# Single substitutions in a nanobody designed against a ParA family protein

The starting design is a nanobody (VHH) of 120 residues, directed at a ParA family protein from Bradyrhizobium. It has no reliably modelled position on this target, so no initial contacts can be assigned. All structures and binding effects described here are computed rather than measured.

Target sequence: MHVLALVTQKGGSGKSTLAVGIAVAAMGNGERVAIVEADPQGTISKWKERRGHPYPRVVRISDPAEIEVALVSLEAEGIWLTVIDTAATNNALAVIAIARGDLCLIPVRPSLADIEAAIPTLIAIRRLNRRFAFVL

Starting nanobody: EVQLAESGGGLVEPGGSLRLSCAASGRTFSIEVGGWGRQAPGKQRELVATINRKQVIPYVDSVKGRFTISRDNAKNTVYLQMNSLKPEDTAVYYCNAYTPNDVDVNRYSWGQGTQVTVSS

Each variant carries one substitution and is compared with its parent, the best design up to that point. Residues are numbered sequentially along each chain, without an antibody numbering scheme.

## Y to H at position 59

The complex with the binder bearing Y to H at position 59 is likely no tighter or looser than the parent's. This CDR2 residue takes a smaller, more polar ring, but neither design settles into a dependable pose, so there are no contacts to compare. Y59 stays.

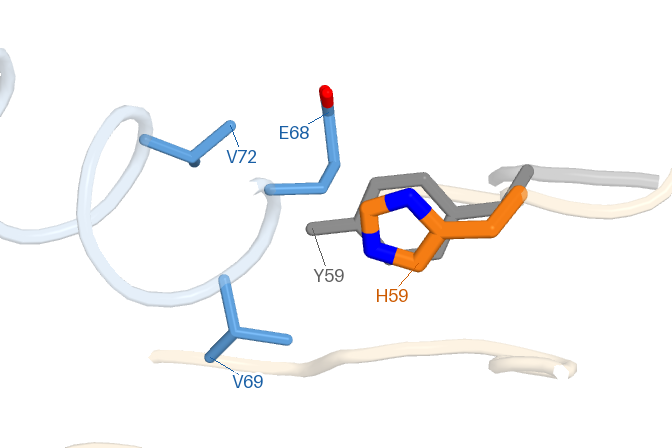
Y to H at binder position 59 with target E68, V69 and V72; in the close-ups, the old side chain is gray, the new one orange and the target's residues blue. Dashes in these pictures mark polar contacts in a single prediction; the text follows the consensus of the predictions, so the two can differ.

## R to G at position 107

As far as predicted binding goes, R to G at position 107 is detrimental. It removes a long, positively charged side chain from CDR3 and makes the backbone more flexible. The binder's placement remains uncertain, so no particular contact explains the loss. R107 is retained.

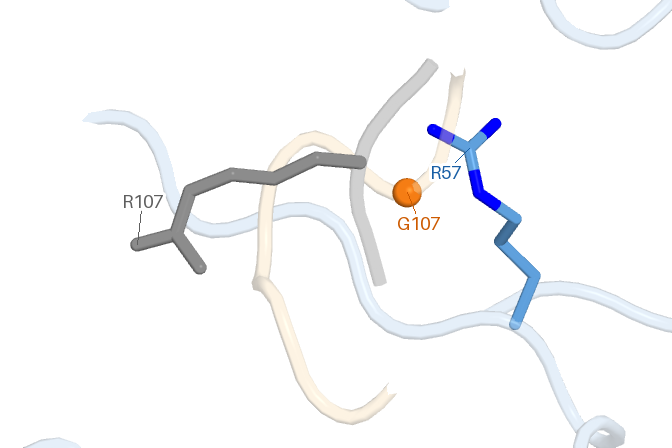
R to G at binder position 107 with target R57, the old binder superimposed on the new pose.

## N to G at position 106

The variant with N to G at position 106 shows a computed gain in affinity. A well-defined pose now appears, in which the backbone of G106, in CDR3, hydrogen-bonds to the backbone of target V58 and R60. These residues lie in a strand, and pairing with a strand requires the main chains to approach closely. Glycine, with no side chain and wide conformational freedom, plausibly permits an approach that asparagine hinders. This variant becomes the parent.

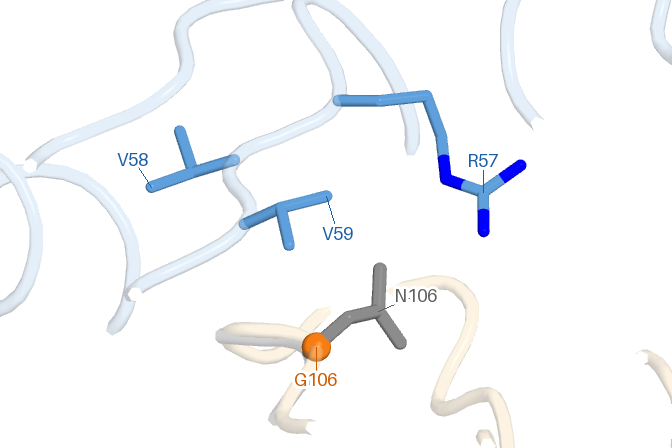
N to G at binder position 106 with target R57, V58 and V59.

## Y to V at position 108

With Y to V at position 108, the complex is predicted to be much tighter than the parent's. The CDR3 tyrosine lies against target V59, E66, V69 and A70, whereas valine keeps only E66 and V69, both in a helix.

The new contacts arise elsewhere. Binder Y98 meets target S73, binder P100 meets target E77, and binder D102 forms a salt bridge with target R57, although binder V103 leaves target G52. The bulky ring may have been keeping the rest of the loop from seating, which would explain how a residue that touches less can serve better. V108 is carried forward.

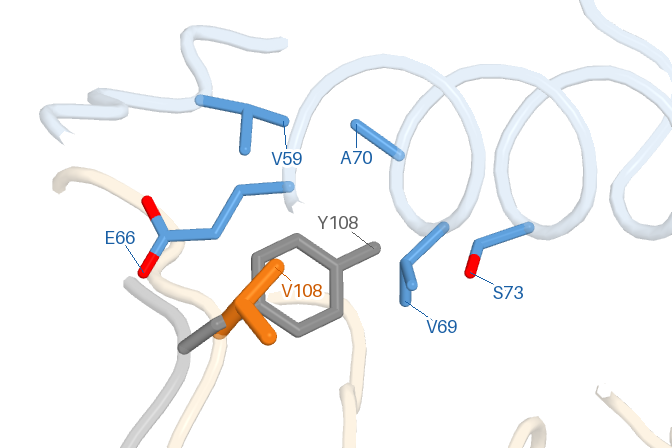
Y to V at binder position 108 with target V59, E66, V69, A70 and S73.

## V to I at position 105

For modelled binding, V to I at position 105 is neutral. The CDR3 valine rests against target S45 and K48 in a helix and V58 and R60 in the strand. Isoleucine keeps these partners and also reaches target E49. The site seems to accommodate either branched hydrophobic residue, with little to gain from an extra carbon near a charged group. The parent keeps V105.

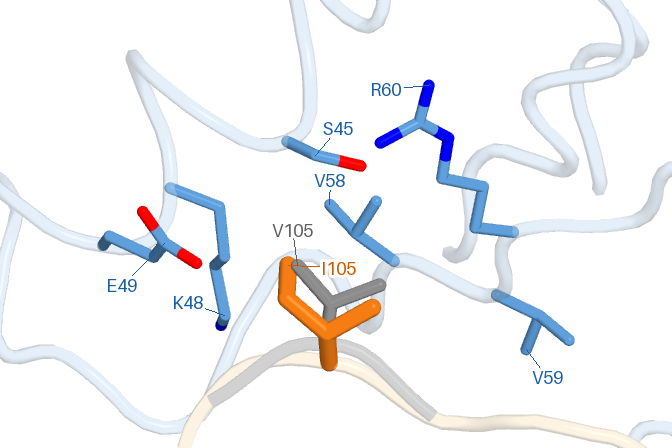
V to I at binder position 105 with target S45, K48, E49, V58, V59 and R60.

## N to R at position 52

Substituting N to R at position 52 brings no appreciable change in predicted affinity. The CDR2 asparagine only grazes target V72 and A76, while the longer arginine packs against A76. Elsewhere, binder P100 loses target E77, and binder R107 is no longer close to the like charge of target R60. These favorable and unfavorable changes may offset one another. N52 remains.

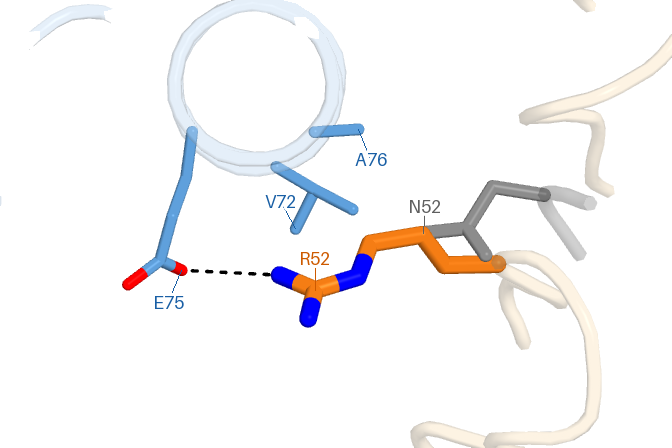
N to R at binder position 52 with target V72, E75 and A76.

## D to E at position 102

The binder bearing D to E at position 102 likely holds the target about as tightly as the parent does. Both acids form the salt bridge from CDR3 to target R57. Glutamate also packs along that arginine and adds a backbone hydrogen bond with target K48. The shared charge pairing may matter more than side-chain length, but the position stays as D102.

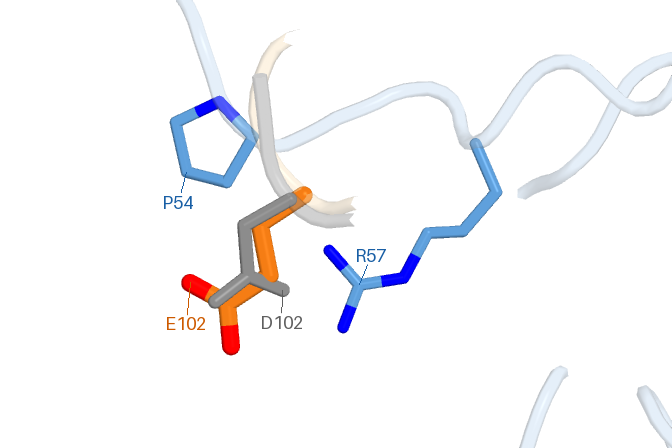
D to E at binder position 102 with target P54 and R57.

## D to T at position 104

In terms of computed binding, D to T at position 104 is neutral. The CDR3 aspartate sits near target E49, another negative charge. Uncharged threonine removes this pairing and only brushes target K48, E49 and V58, while binder Y59 loses its contact with target E68. The repulsion may be weak, or its relief may be cancelled by that loss. The substitution is not kept.

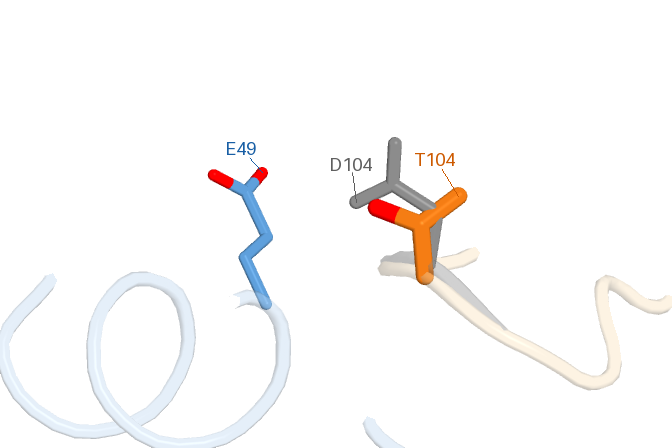
D to T at binder position 104 with target E49.

## N to I at position 96

The variant with N to I at position 96 has essentially the parent's predicted affinity. Asparagine, at the base of CDR3, has only marginal contact with target V69. Isoleucine packs against it and binder V33 joins in, but binder P100 comes away from target E77. A hydrophobic residue suits a valine neighbor, yet here it seems to redistribute contact without a net benefit. N96 stays.

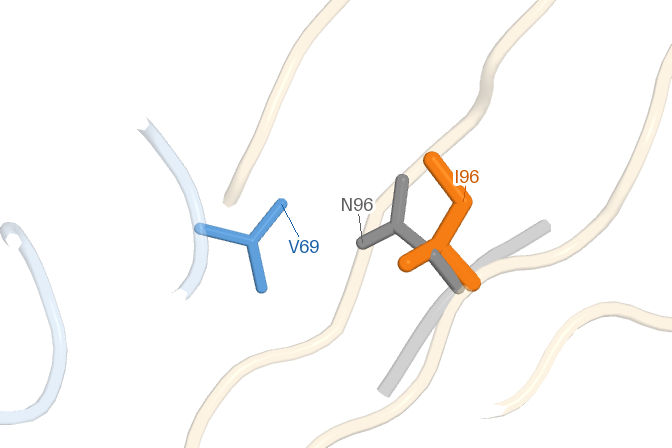
N to I at binder position 96 with target V69.

## T to S at position 50

The complex with T to S at position 50 is expected to be about as stable as the parent's. The CDR2 threonine lightly touches target V69 and V72, and serine, lacking its methyl group, has no persistent contact. That light touch probably contributes little. T50 is retained.

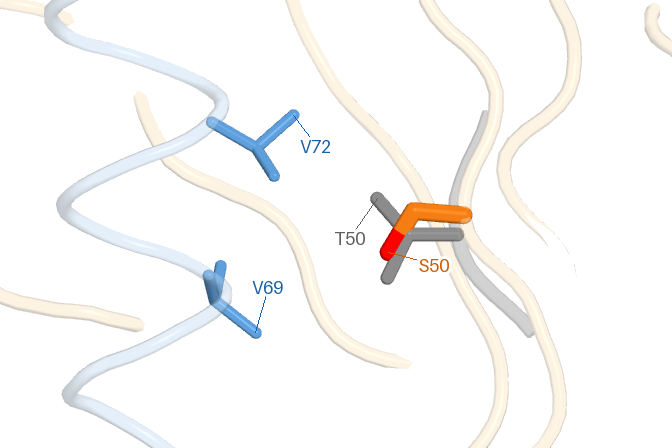
T to S at binder position 50 with target V69 and V72.

## V to L at position 108

For predicted binding, V to L at position 108 is strongly detrimental. Both residues pack against target E66 and V69, so the contacts alone do not explain the loss. Shape is a plausible cause: valine is short and branches next to the backbone, whereas leucine carries its bulk farther out. Since tyrosine also fares much worse than valine, the space beside this helix appears too limited for the longer side chains. The parent keeps V108.

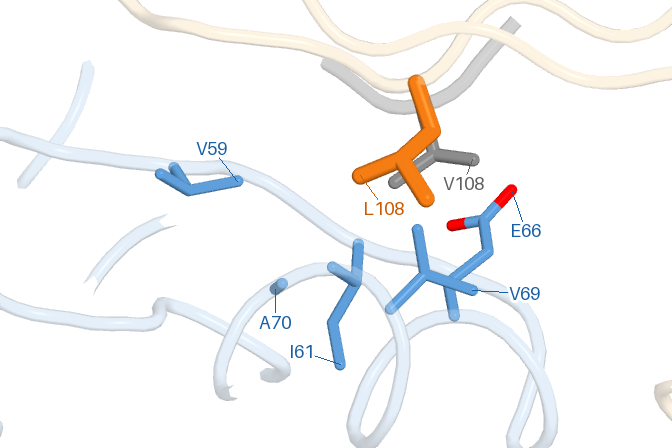
V to L at binder position 108 with target V59, I61, E66, V69 and A70.

## V to Q at position 33

The variant with V to Q at position 33 gains affinity in the model. Valine, in CDR1, packs only against target S73. Glutamine packs against both V72 and S73 and hydrogen-bonds to the target backbone at V69 and S73. Binder K54, in CDR2, also comes to rest on target A76 and hydrogen-bonds to its backbone.

Glutamine's length and amide tip probably let it cover the helix surface while reaching main-chain groups that a valine side chain cannot bond with. The contacts made by K54 may share in the gain. This variant becomes the parent.

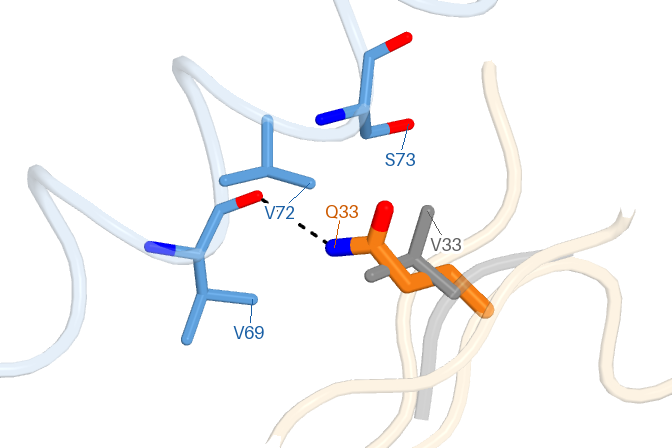
V to Q at binder position 33 with target V69, V72 and S73.

## V to G at position 103

With V to G at position 103, the complex is likely about as tight as before. The CDR3 valine only skims target K48 and H53, and glycine has no lasting contact. A backbone hydrogen bond between binder N101 and target R57 also disappears, suggesting that neither it nor the valine is essential. V103 remains.

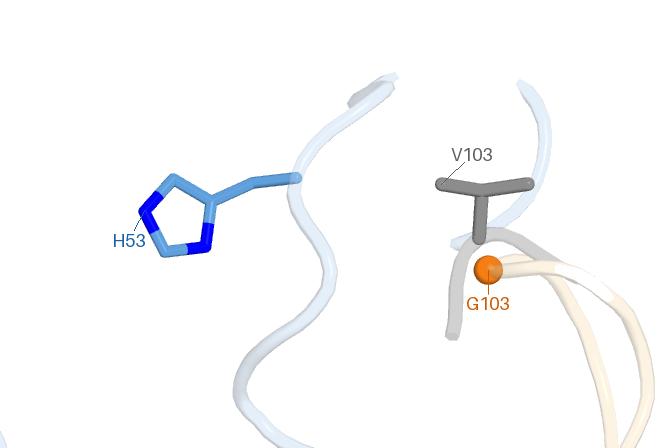
V to G at binder position 103 with target H53.

## R to E at position 53

As far as modelled binding goes, R to E at position 53 is neutral. Neither side chain at this CDR2 position stays in contact with the target, which probably explains why even a reversal of charge is tolerated. R53 is retained.

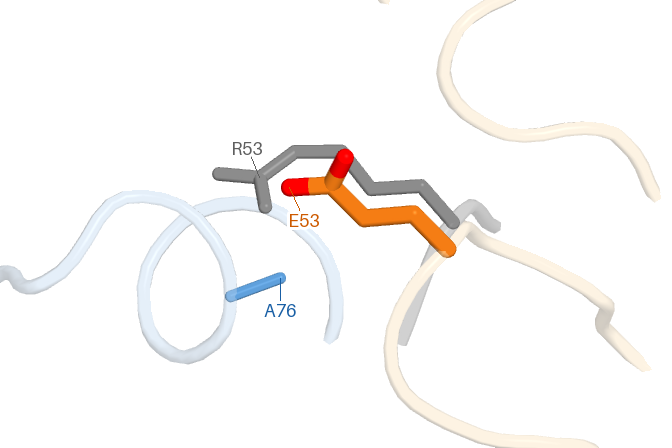
R to E at binder position 53 with target A76.

## Y to W at position 59

The variant with Y to W at position 59 shows no clear change in computed affinity. In the now established pose, the CDR2 tyrosine lies against target E68. The larger tryptophan extends to target V72 as well, and binder D102 picks up contact with target P54. The contacts do not explain why this added coverage brings no benefit. Y59 stays.

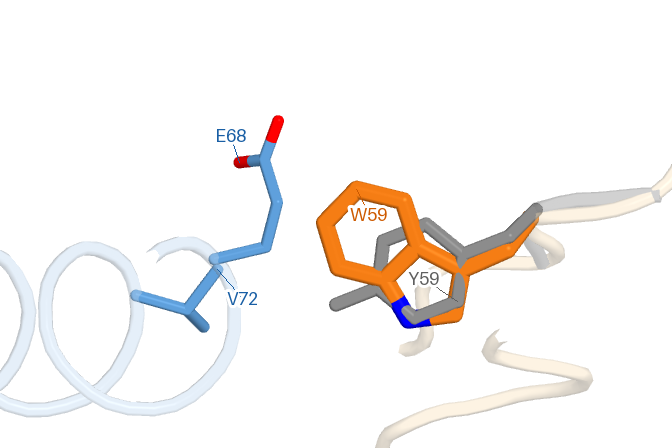
Y to W at binder position 59 with target E68 and V72.

## The resulting design

The best design combines N to G at position 106, Y to V at position 108 and V to Q at position 33. It is predicted to bind far better than the starting nanobody, and its interface is modelled with confidence.

Final nanobody: EVQLAESGGGLVEPGGSLRLSCAASGRTFSIEQGGWGRQAPGKQRELVATINRKQVIPYVDSVKGRFTISRDNAKNTVYLQMNSLKPEDTAVYYCNAYTPNDVDVGRVSWGQGTQVTVSS

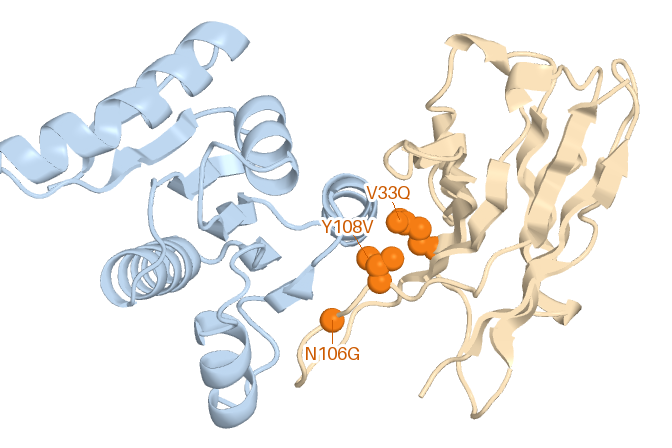
The whole final complex, with the target in pale blue, the binder in pale orange and the side chains that differ from the start as orange spheres.

## What the predictions favor against this target

The predictions favor a binder that engages both the target strand from R57 to R60 and the helix from A65 to E77. Along the strand, they favor glycine at binder position 106 for backbone pairing. Beside it, either valine or isoleucine serves at 105, and either aspartate or glutamate at 102 pairs with target R57.

Along the helix, they favor a compact valine at binder position 108, against target E66 and V69, and a glutamine at 33 that can hydrogen-bond to the target backbone. Binder K54, I57, Y59, Y98 and P100 extend the coverage of this helix. The framework also takes part: binder L47 and W110 pack near the helix's start, W110 hydrogen-bonds to target E66, and binder R45 forms a salt bridge with target D63. Of these supporting positions, only 59 is varied, so the needs of the others are untested.

The main things to avoid are the longer leucine and tyrosine at binder position 108 and asparagine at 106. Glycine at 107 is also disfavored, though only tested before a stable pose emerges. Added contact at 52, 59, 96 or 105 brings no predicted gain, so backbone hydrogen bonding and a close steric fit appear to matter more than side-chain bulk.